Engineer: The target is a DUF4352 domain-containing protein, with this sequence: MEHTYGDFMTQEQVNAVSFVVISEDVGRTTYGGAMILKPIVKIETEVLPYHLKYSVSFGYILRNKELHTVEIEISNKDGDVVDISDITKVQFSDTSLYDDEGNRQDFSLIGDAGLTSSPGIHLQEYGKFSIKIKFNGEVLGETFFVVMPTGSYNEGVNYE

The starting minibinder is: KKRRKFDIWIRNYAPFYVKDKNGEEIRVRIPEIRLTNINDDRVRVGIMAEDVETGISVEVVEIIDIDAVLTLSVLDEAIKKLIEKLEK

The predicted pose of the binder on its target:
């Protein structure tokens, strides 16, 4: 039985997020890419609430011509929302992203994007916080960070 | 629970072709789009357009209604401005 390779390919290009990083800031490299400044995985603090100023960066592939909504959401360990962005609407028209013959560009909306908090937020508790990137209401990317008391990680470990 | 505003940036890596006034193809990319909320109703949109071959770029800034879908009318204007700059 002969099997055509293309018969099992997906029917349509879907939106995707390739990476998500929370960081203290985002700069620009000499070559125009994003420079993620001080990625955040763990926050150690003796004091709560902890004031966090942050940026969330992500890589994306979006279908051309469609209306997209984008938002981020941060939740605590219990699933309660502690920060949530307004919904941003984005749509690129056909005339600006097509070649001269009207052919659609492959992966015509591929790049990176991000959001910067201003002002920051006050984290009220220790524990794991989840960050979700939603496109059109669907979570396409996710990451996390942990807030813990100072020194709790190393307690009880003694190396001679 | 309460939604709040963020400053947003978008960078697109996929270049595309447009024609200049002489019908000649140029390869363009949009290295950056920035959105800054002005108030509850208005958004400032900044768009850079760049000629891939030469690296020559322009920026267009426009204020649009927040209810409007972020459209490419600002992008079209940036491409026109880039083409004009390349013809000098």
């Amino acid at each position: 039985m002969e099997h055509t390779y293309g018969d099992f390919m997906t029917q349509e290009q879907v939106n995707a997020v390739s990476f998500v990083v929370i960081s203290e800031d985002v700069g620009r490299t000499t070559y125009g890419g994003a420079m993620i400044l001080k990625p955040i995985v763990k926050i150690e603090t003796e004091v709560l609430p902890y004031h966090l100023k942050y940026s969330v960066s992500f890589g994306y592939i979006l279908r051309n011509k469609e209306l997209h909504t984008v938002e981020i959401e941060i939740s605590n360990k219990d699933g309660d929302v502690v920060d949530i962005s307004d919904i941003t609407k984005v749509q690129f028209s056909d005339t600006s992203l097509y070649d001269d013959e009207g052919n659609r560009q492959d992966f015509s909306l591929i790049g990176d994007a991000g959001l910067t908090s201003s002002p920051g937020i006050h984290l009220q508790e220790y524990g794991k916080f989840s960050i979700k990137i939603k496109f059109n209401g669907e979570v396409l990317g996710e990451t996390f960070f942990v807030v813990m008391p100072t020194g709790s990680y190393n307690e009880g470990v003694n190396y001679e | 629970k309460k939604r709040r505003k963020f400053d947003i940036w978008i960078r697109n890596y996929a270049p595309f072709y447009v024609k200049d006034k002489n019908g000649e193809e140029i390869r363009v990319r949009i290295p950056e789009i920035r959105l800054t909320n002005i108030n509850d109703d208005r958004v400032r949109v900044g768009i850079m357009a760049e000629d891939v071959e030469t690296g020559i770029s322009v920026e267009v800034v426009e204020i649009i209604d927040i209810d409007a879908v972020l459209t490419l009318s600002v992008l079209d204007e940036a491409i026109k401005k880039l083409i004009e700059k390349l013809e000098k």

Analyst: All structures and binding effects here are computed predictions, not experimental measurements.

Engineer: The first design is N12I/A14N. Binder N12 hydrogen-bonds to the backbone of target S108, while loop residue A14 only grazes target F107, S108 and I110. What happens?

Analyst: The modelled interface improves, and this becomes the current lead. I12 rests against target F92, as does binder L75. N14 hydrogen-bonds to the target backbone at S108 and I110 and touches L109. The pair plausibly matches a nonpolar side chain to an aromatic ring and an amide to exposed backbone, but neither edit can be credited alone.

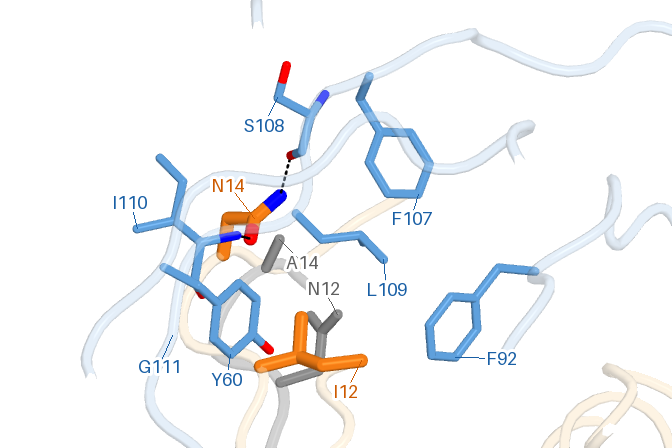
N12I/A14N near target F92, S108, L109 and I110, with old side chains gray, new ones orange and target residues blue. Dashes in these pictures mark polar contacts in a single prediction; some don't hold up in repeat predictions, and the text doesn't count them.

Engineer: What about Y17F? Binder Y17, on the second strand, just brushes target Q105.

Analyst: The modelled interface is essentially unchanged, so the current lead stays. F17 makes only faint contact with target L97 and Y98, and the missing hydroxyl probably contributes little.

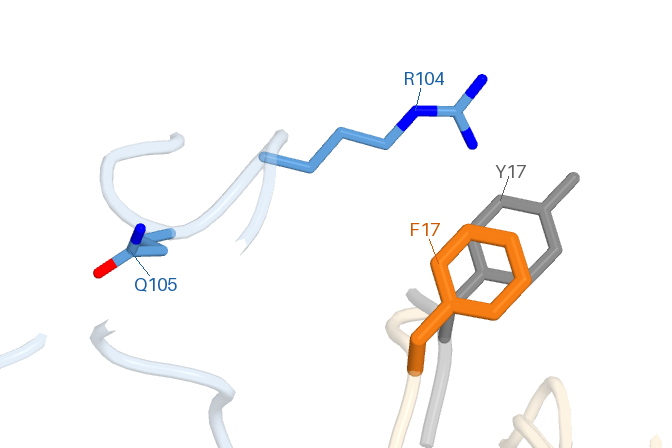
Y17F beside target R104 and Q105.

Engineer: Binder loop residue R4 forms a salt bridge with target D83 and a hydrogen bond with target S117. How does R4S fare?

Analyst: The modelled interface holds steady, and the edit is not kept. Serine scarcely reaches target D83 and P119. Binder R3 gains a salt bridge with target D86, which may offset the loss.

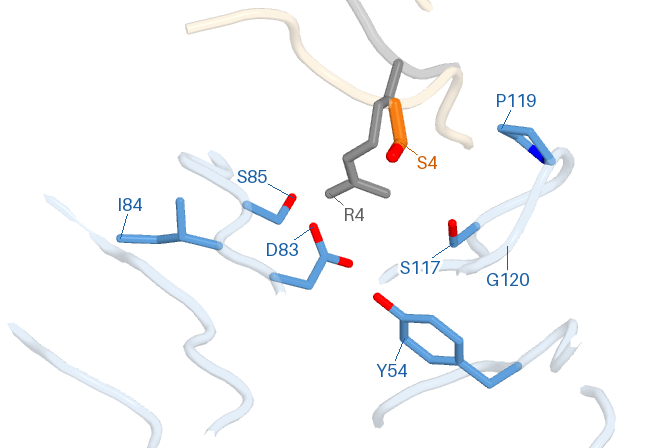
R4S with target D83, S117 and P119.

Engineer: And R4K, putting lysine where that arginine meets target D83 and S117?

Analyst: There is no real change in the modelled interface, and R4 stays. Lysine retains the salt bridge but loses the hydrogen bond. Since serine does about as well, positive charge here seems optional.

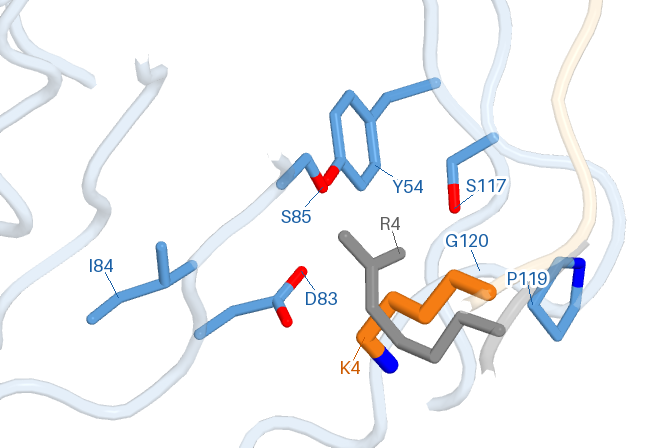
R4K with target D83, S117 and P119.

Engineer: N14Y replaces the binder amide that bonds to the target backbone at S108 and I110 and touches L109. What follows?

Analyst: The modelled interface deteriorates, so the current lead keeps N14. Tyrosine lies against target I110 but makes neither hydrogen bond. This stretch of backbone apparently suits a compact polar partner better than a bulky ring.

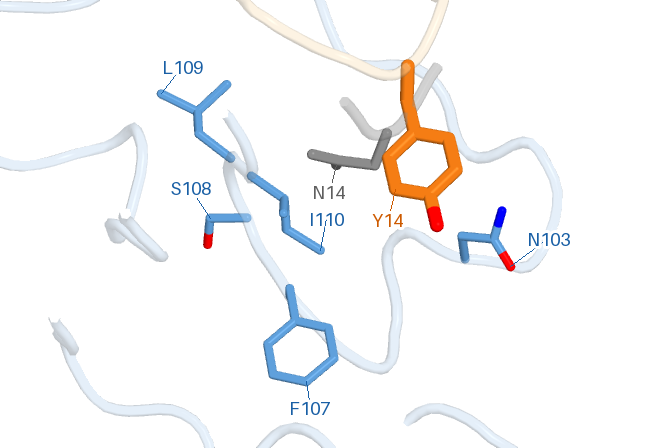
N14Y beside target S108, L109 and I110.

Engineer: Next door, binder Y13 pairs backbone to backbone with target I110, lies along I110, G111 and D112, and hydrogen-bonds to D112. What does Y13N do?

Analyst: The modelled interface deteriorates sharply, and Y13 stays. Asparagine preserves only the backbone bond, and binder W9 also loses its hydrogen bond to target D112. The likely reason is reach: tyrosine can cover the surface over a glycine while bonding to the aspartate, which a short amide struggles to do.

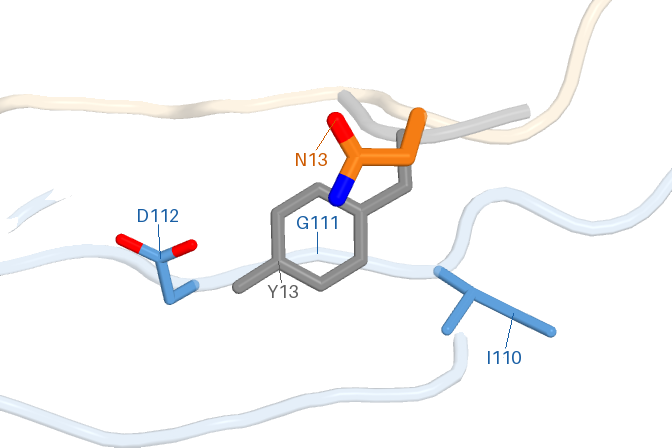
Y13N beside target I110, G111 and D112.

Engineer: On the binder's first strand, I10 sits against target Y60. What comes of I10R?

Analyst: A large deterioration in the modelled interface, so I10 is retained. Arginine hydrogen-bonds to target Y60 and touches A113, but the binder shifts, and its I33 leaves target F92. A long, charged side chain probably fits this largely nonpolar spot poorly, even with a new hydrogen bond.

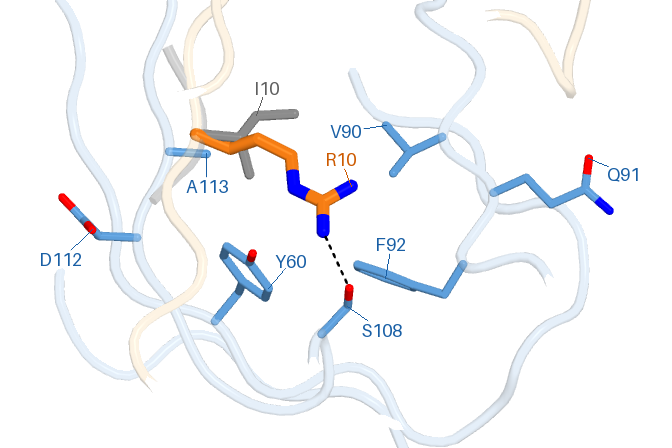
I10R among target Y60, F92 and A113.

Engineer: Binder I12 leans on target F92. How about I12W?

Analyst: The modelled interface comes out about even, leaving I12 in place. Tryptophan reaches both F92 and L109 on the target, while binder L75 loses its contact with F92. The larger ring may simply trade one contact for another.

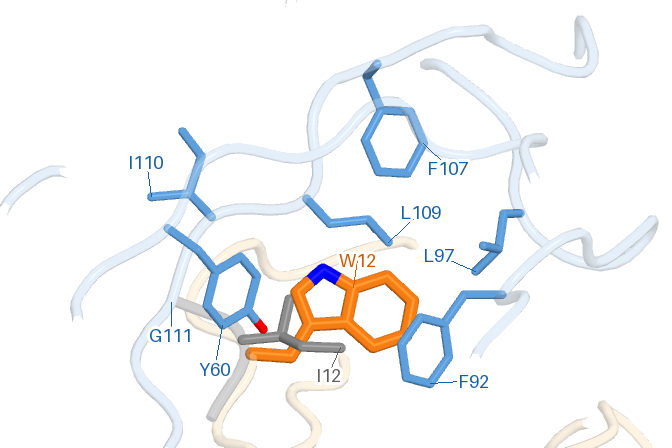
I12W near target F92 and L109.

Engineer: V69D changes a binder loop residue that touches target L67, K89 and Q91. What is the result?

Analyst: Little changes in the modelled interface overall, and V69 stays. Aspartate only skims target K89, forming no salt bridge despite the opposite charge. Gains elsewhere, including binder R3 pairing with target D86, may compensate.

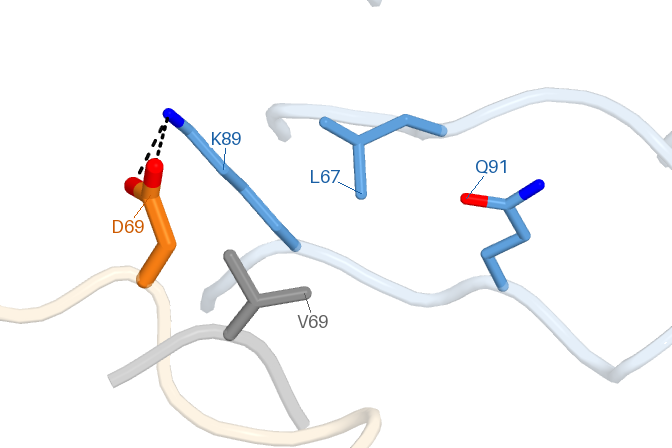
V69D near target L67, K89 and Q91.

Engineer: Now R4L/E32Y. Binder R4 engages target D83 and S117, and binder E32, on the fourth strand, forms a salt bridge with target R28. How does that design do?

Analyst: The modelled interface deteriorates, and neither edit is kept. L4 grazes target S85 and S117, and Y32 finds no lasting contact. The binder shifts, with I12 and L75 both leaving target F92. That lost packing could be the cause, though this design cannot separate the edits.

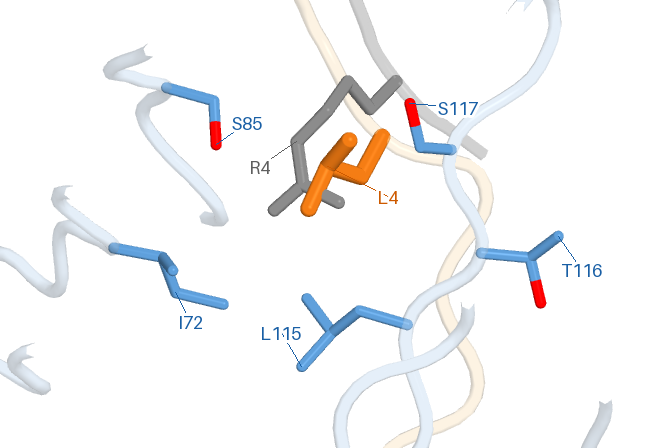
R4L from R4L/E32Y near target S85 and S117, with the old binder overlaid on the new pose.

Engineer: What about R4L alone, replacing the same partner of target D83 and S117?

Analyst: The modelled interface stays level, and the current lead stands. Leucine has no consistent target contact, while binder F6 picks up target L115 and S117. This implicates E32Y, alone or combined with R4L, in the previous result. The broken salt bridge to target R28 may not be the reason, since the V69D design also loses it without penalty.

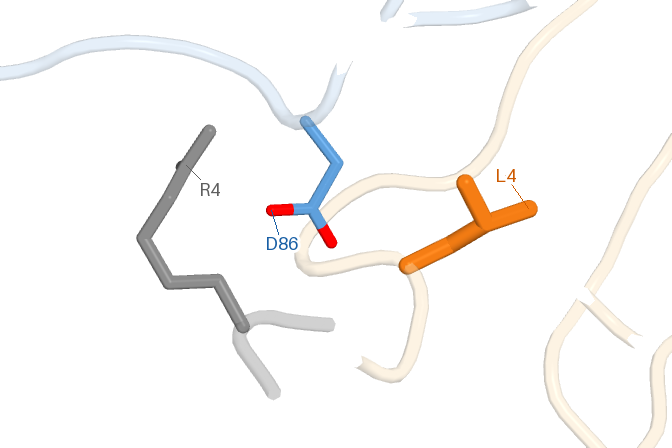
R4L near target D86, with the old binder overlaid on the new pose.

Engineer: Binder R11, on the first strand, touches target G33, forms a salt bridge with D112, and uses its backbone to hydrogen-bond to Y60 and D112. What happens with R11G?

Analyst: The modelled interface is much the same, and R11 stays. The pose shifts and the side-chain contacts vanish, but glycine keeps both backbone bonds. The main chain seems to do the important work here.

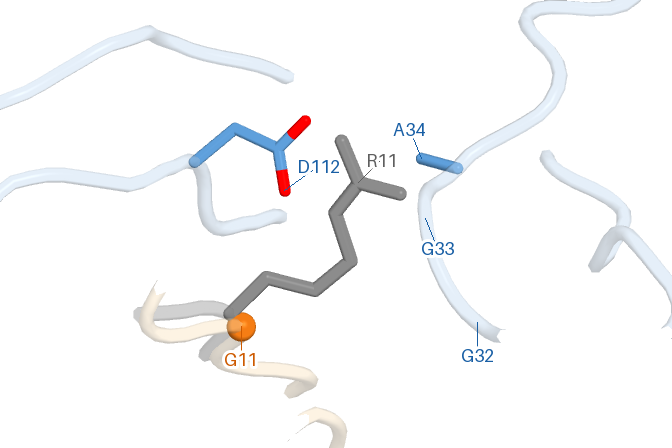
R11G beside target G33, A34 and D112.

Engineer: And F16N? Binder F16, on the second strand, has only glancing contact with target F107.

Analyst: It makes no appreciable difference to the modelled interface and is not adopted. Asparagine lightly brushes target S96 and L97, suggesting that this position is peripheral.

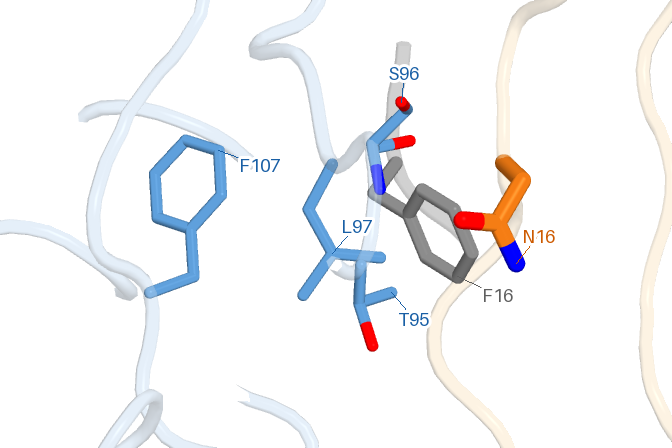
F16N near target S96, L97 and F107.

Engineer: Binder W9, on the first strand, contacts target V26, A34, S57, A113, G114 and L115. It also hydrogen-bonds to target D112 and pairs with the G114 backbone. What does W9D do?

Analyst: The modelled interface improves, making this the current lead. Aspartate keeps only the backbone bond to target G114. Binder R3 gains a salt bridge with target E71 and a hydrogen bond to S85, but those also appear in designs that bring no benefit. The contacts do not explain this result.

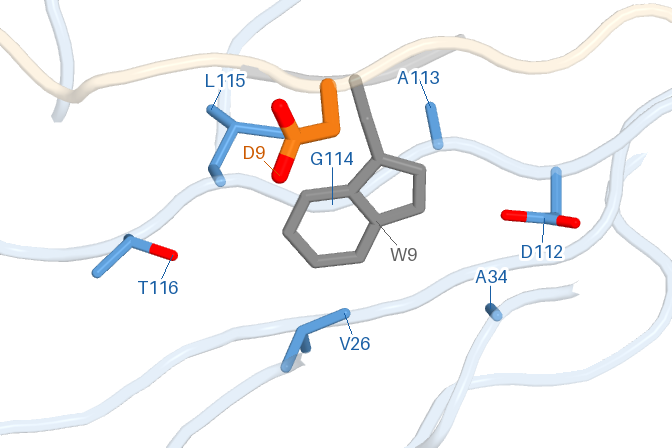
W9D among target V26, A34, D112 and G114.

Engineer: At the binder's N-terminus, K1 lies against target V81 and V82. How does K1M compare?

Analyst: The modelled interface neither improves nor deteriorates noticeably, so K1 stays. Methionine extends the contact to target D83 and I84, but extra packing at a possibly mobile chain end may be worth little.

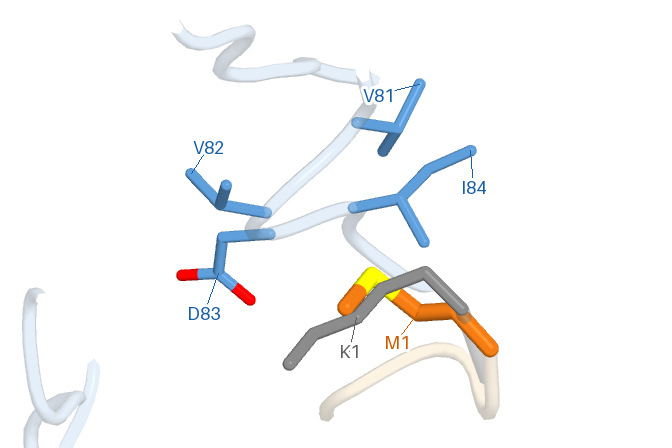
K1M along target V81, V82, D83 and I84.

Engineer: Binder L72, in the helix, hardly reaches target Q91. What about L72N?

Analyst: With this edit the modelled interface improves, and it joins the current lead. Asparagine hydrogen-bonds to the backbone of target S93. Binder I33 and L75 now meet target F92, and binder L70 meets target V90. The new bond may seat these nonpolar neighbours more snugly.

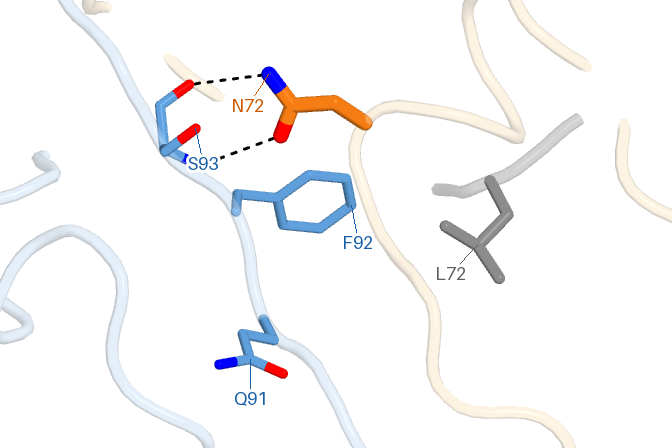
L72N near target Q91, F92 and S93, with the old binder overlaid on the new pose.

Engineer: Consider V69T/L70S. Binder V69 touches target L67, K89 and V90. Binder L70 rests on target V90 and F92 and pairs with the backbone at K89 and Q91. What is the effect?

Analyst: The modelled interface deteriorates, and both edits are dropped. T69 and S70 merely graze target K89 and Q91, respectively, and the backbone pairing disappears. A new backbone bond between binder Y17 and target Y98 does not make up for it. Nonpolar packing probably holds this loop in register, though neither edit is isolated.

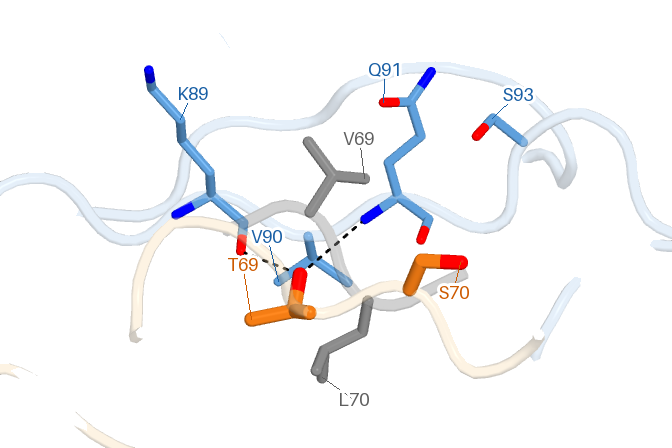
V69T/L70S near target K89, V90 and Q91, with the old binder overlaid on the new pose.

Engineer: Which design is best overall?

Analyst: The one carrying W9D/N12I/A14N/L72N. Its modelled interface improves greatly over the start and is predicted with confidence. Its sequence is: KKRRKFDIDIRIYNPFYVKDKNGEEIRVRIPEIRLTNINDDRVRVGIMAEDVETGISVEVVEIIDIDAVLTNSVLDEAIKKLIEKLEK

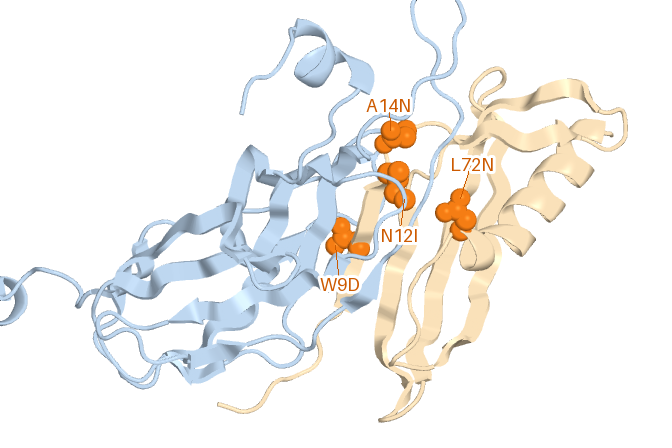
The final complex, with the target pale blue, the binder pale orange and the W9D/N12I/A14N/L72N side chains as orange spheres.

Engineer: So what does this target want from a binder?

Analyst: The predictions favor backbone pairing with target I110, D112, G114 and T116, supplied by binder positions 13, 11, 9 and 7. Along that stretch, they prefer isoleucine to arginine at 10, tyrosine to asparagine at 13 and, for unclear reasons, aspartate to tryptophan at 9.

They also favor nonpolar side chains around target F92, from binder positions 12, 33, 70 and 75, together with small amides at 14 and 72 that hydrogen-bond to the target backbone. Binder R3 and F6 add a salt bridge and broad packing, although no edit tests them.

Binder positions 1, 4, 11, 16, 17 and 69 tolerate the single edits tried. The predictions argue against a long, charged residue at 10, shortening Y13, a bulky ring at 14, making 69 and 70 polar together, and tyrosine at 32, at least alongside R4L.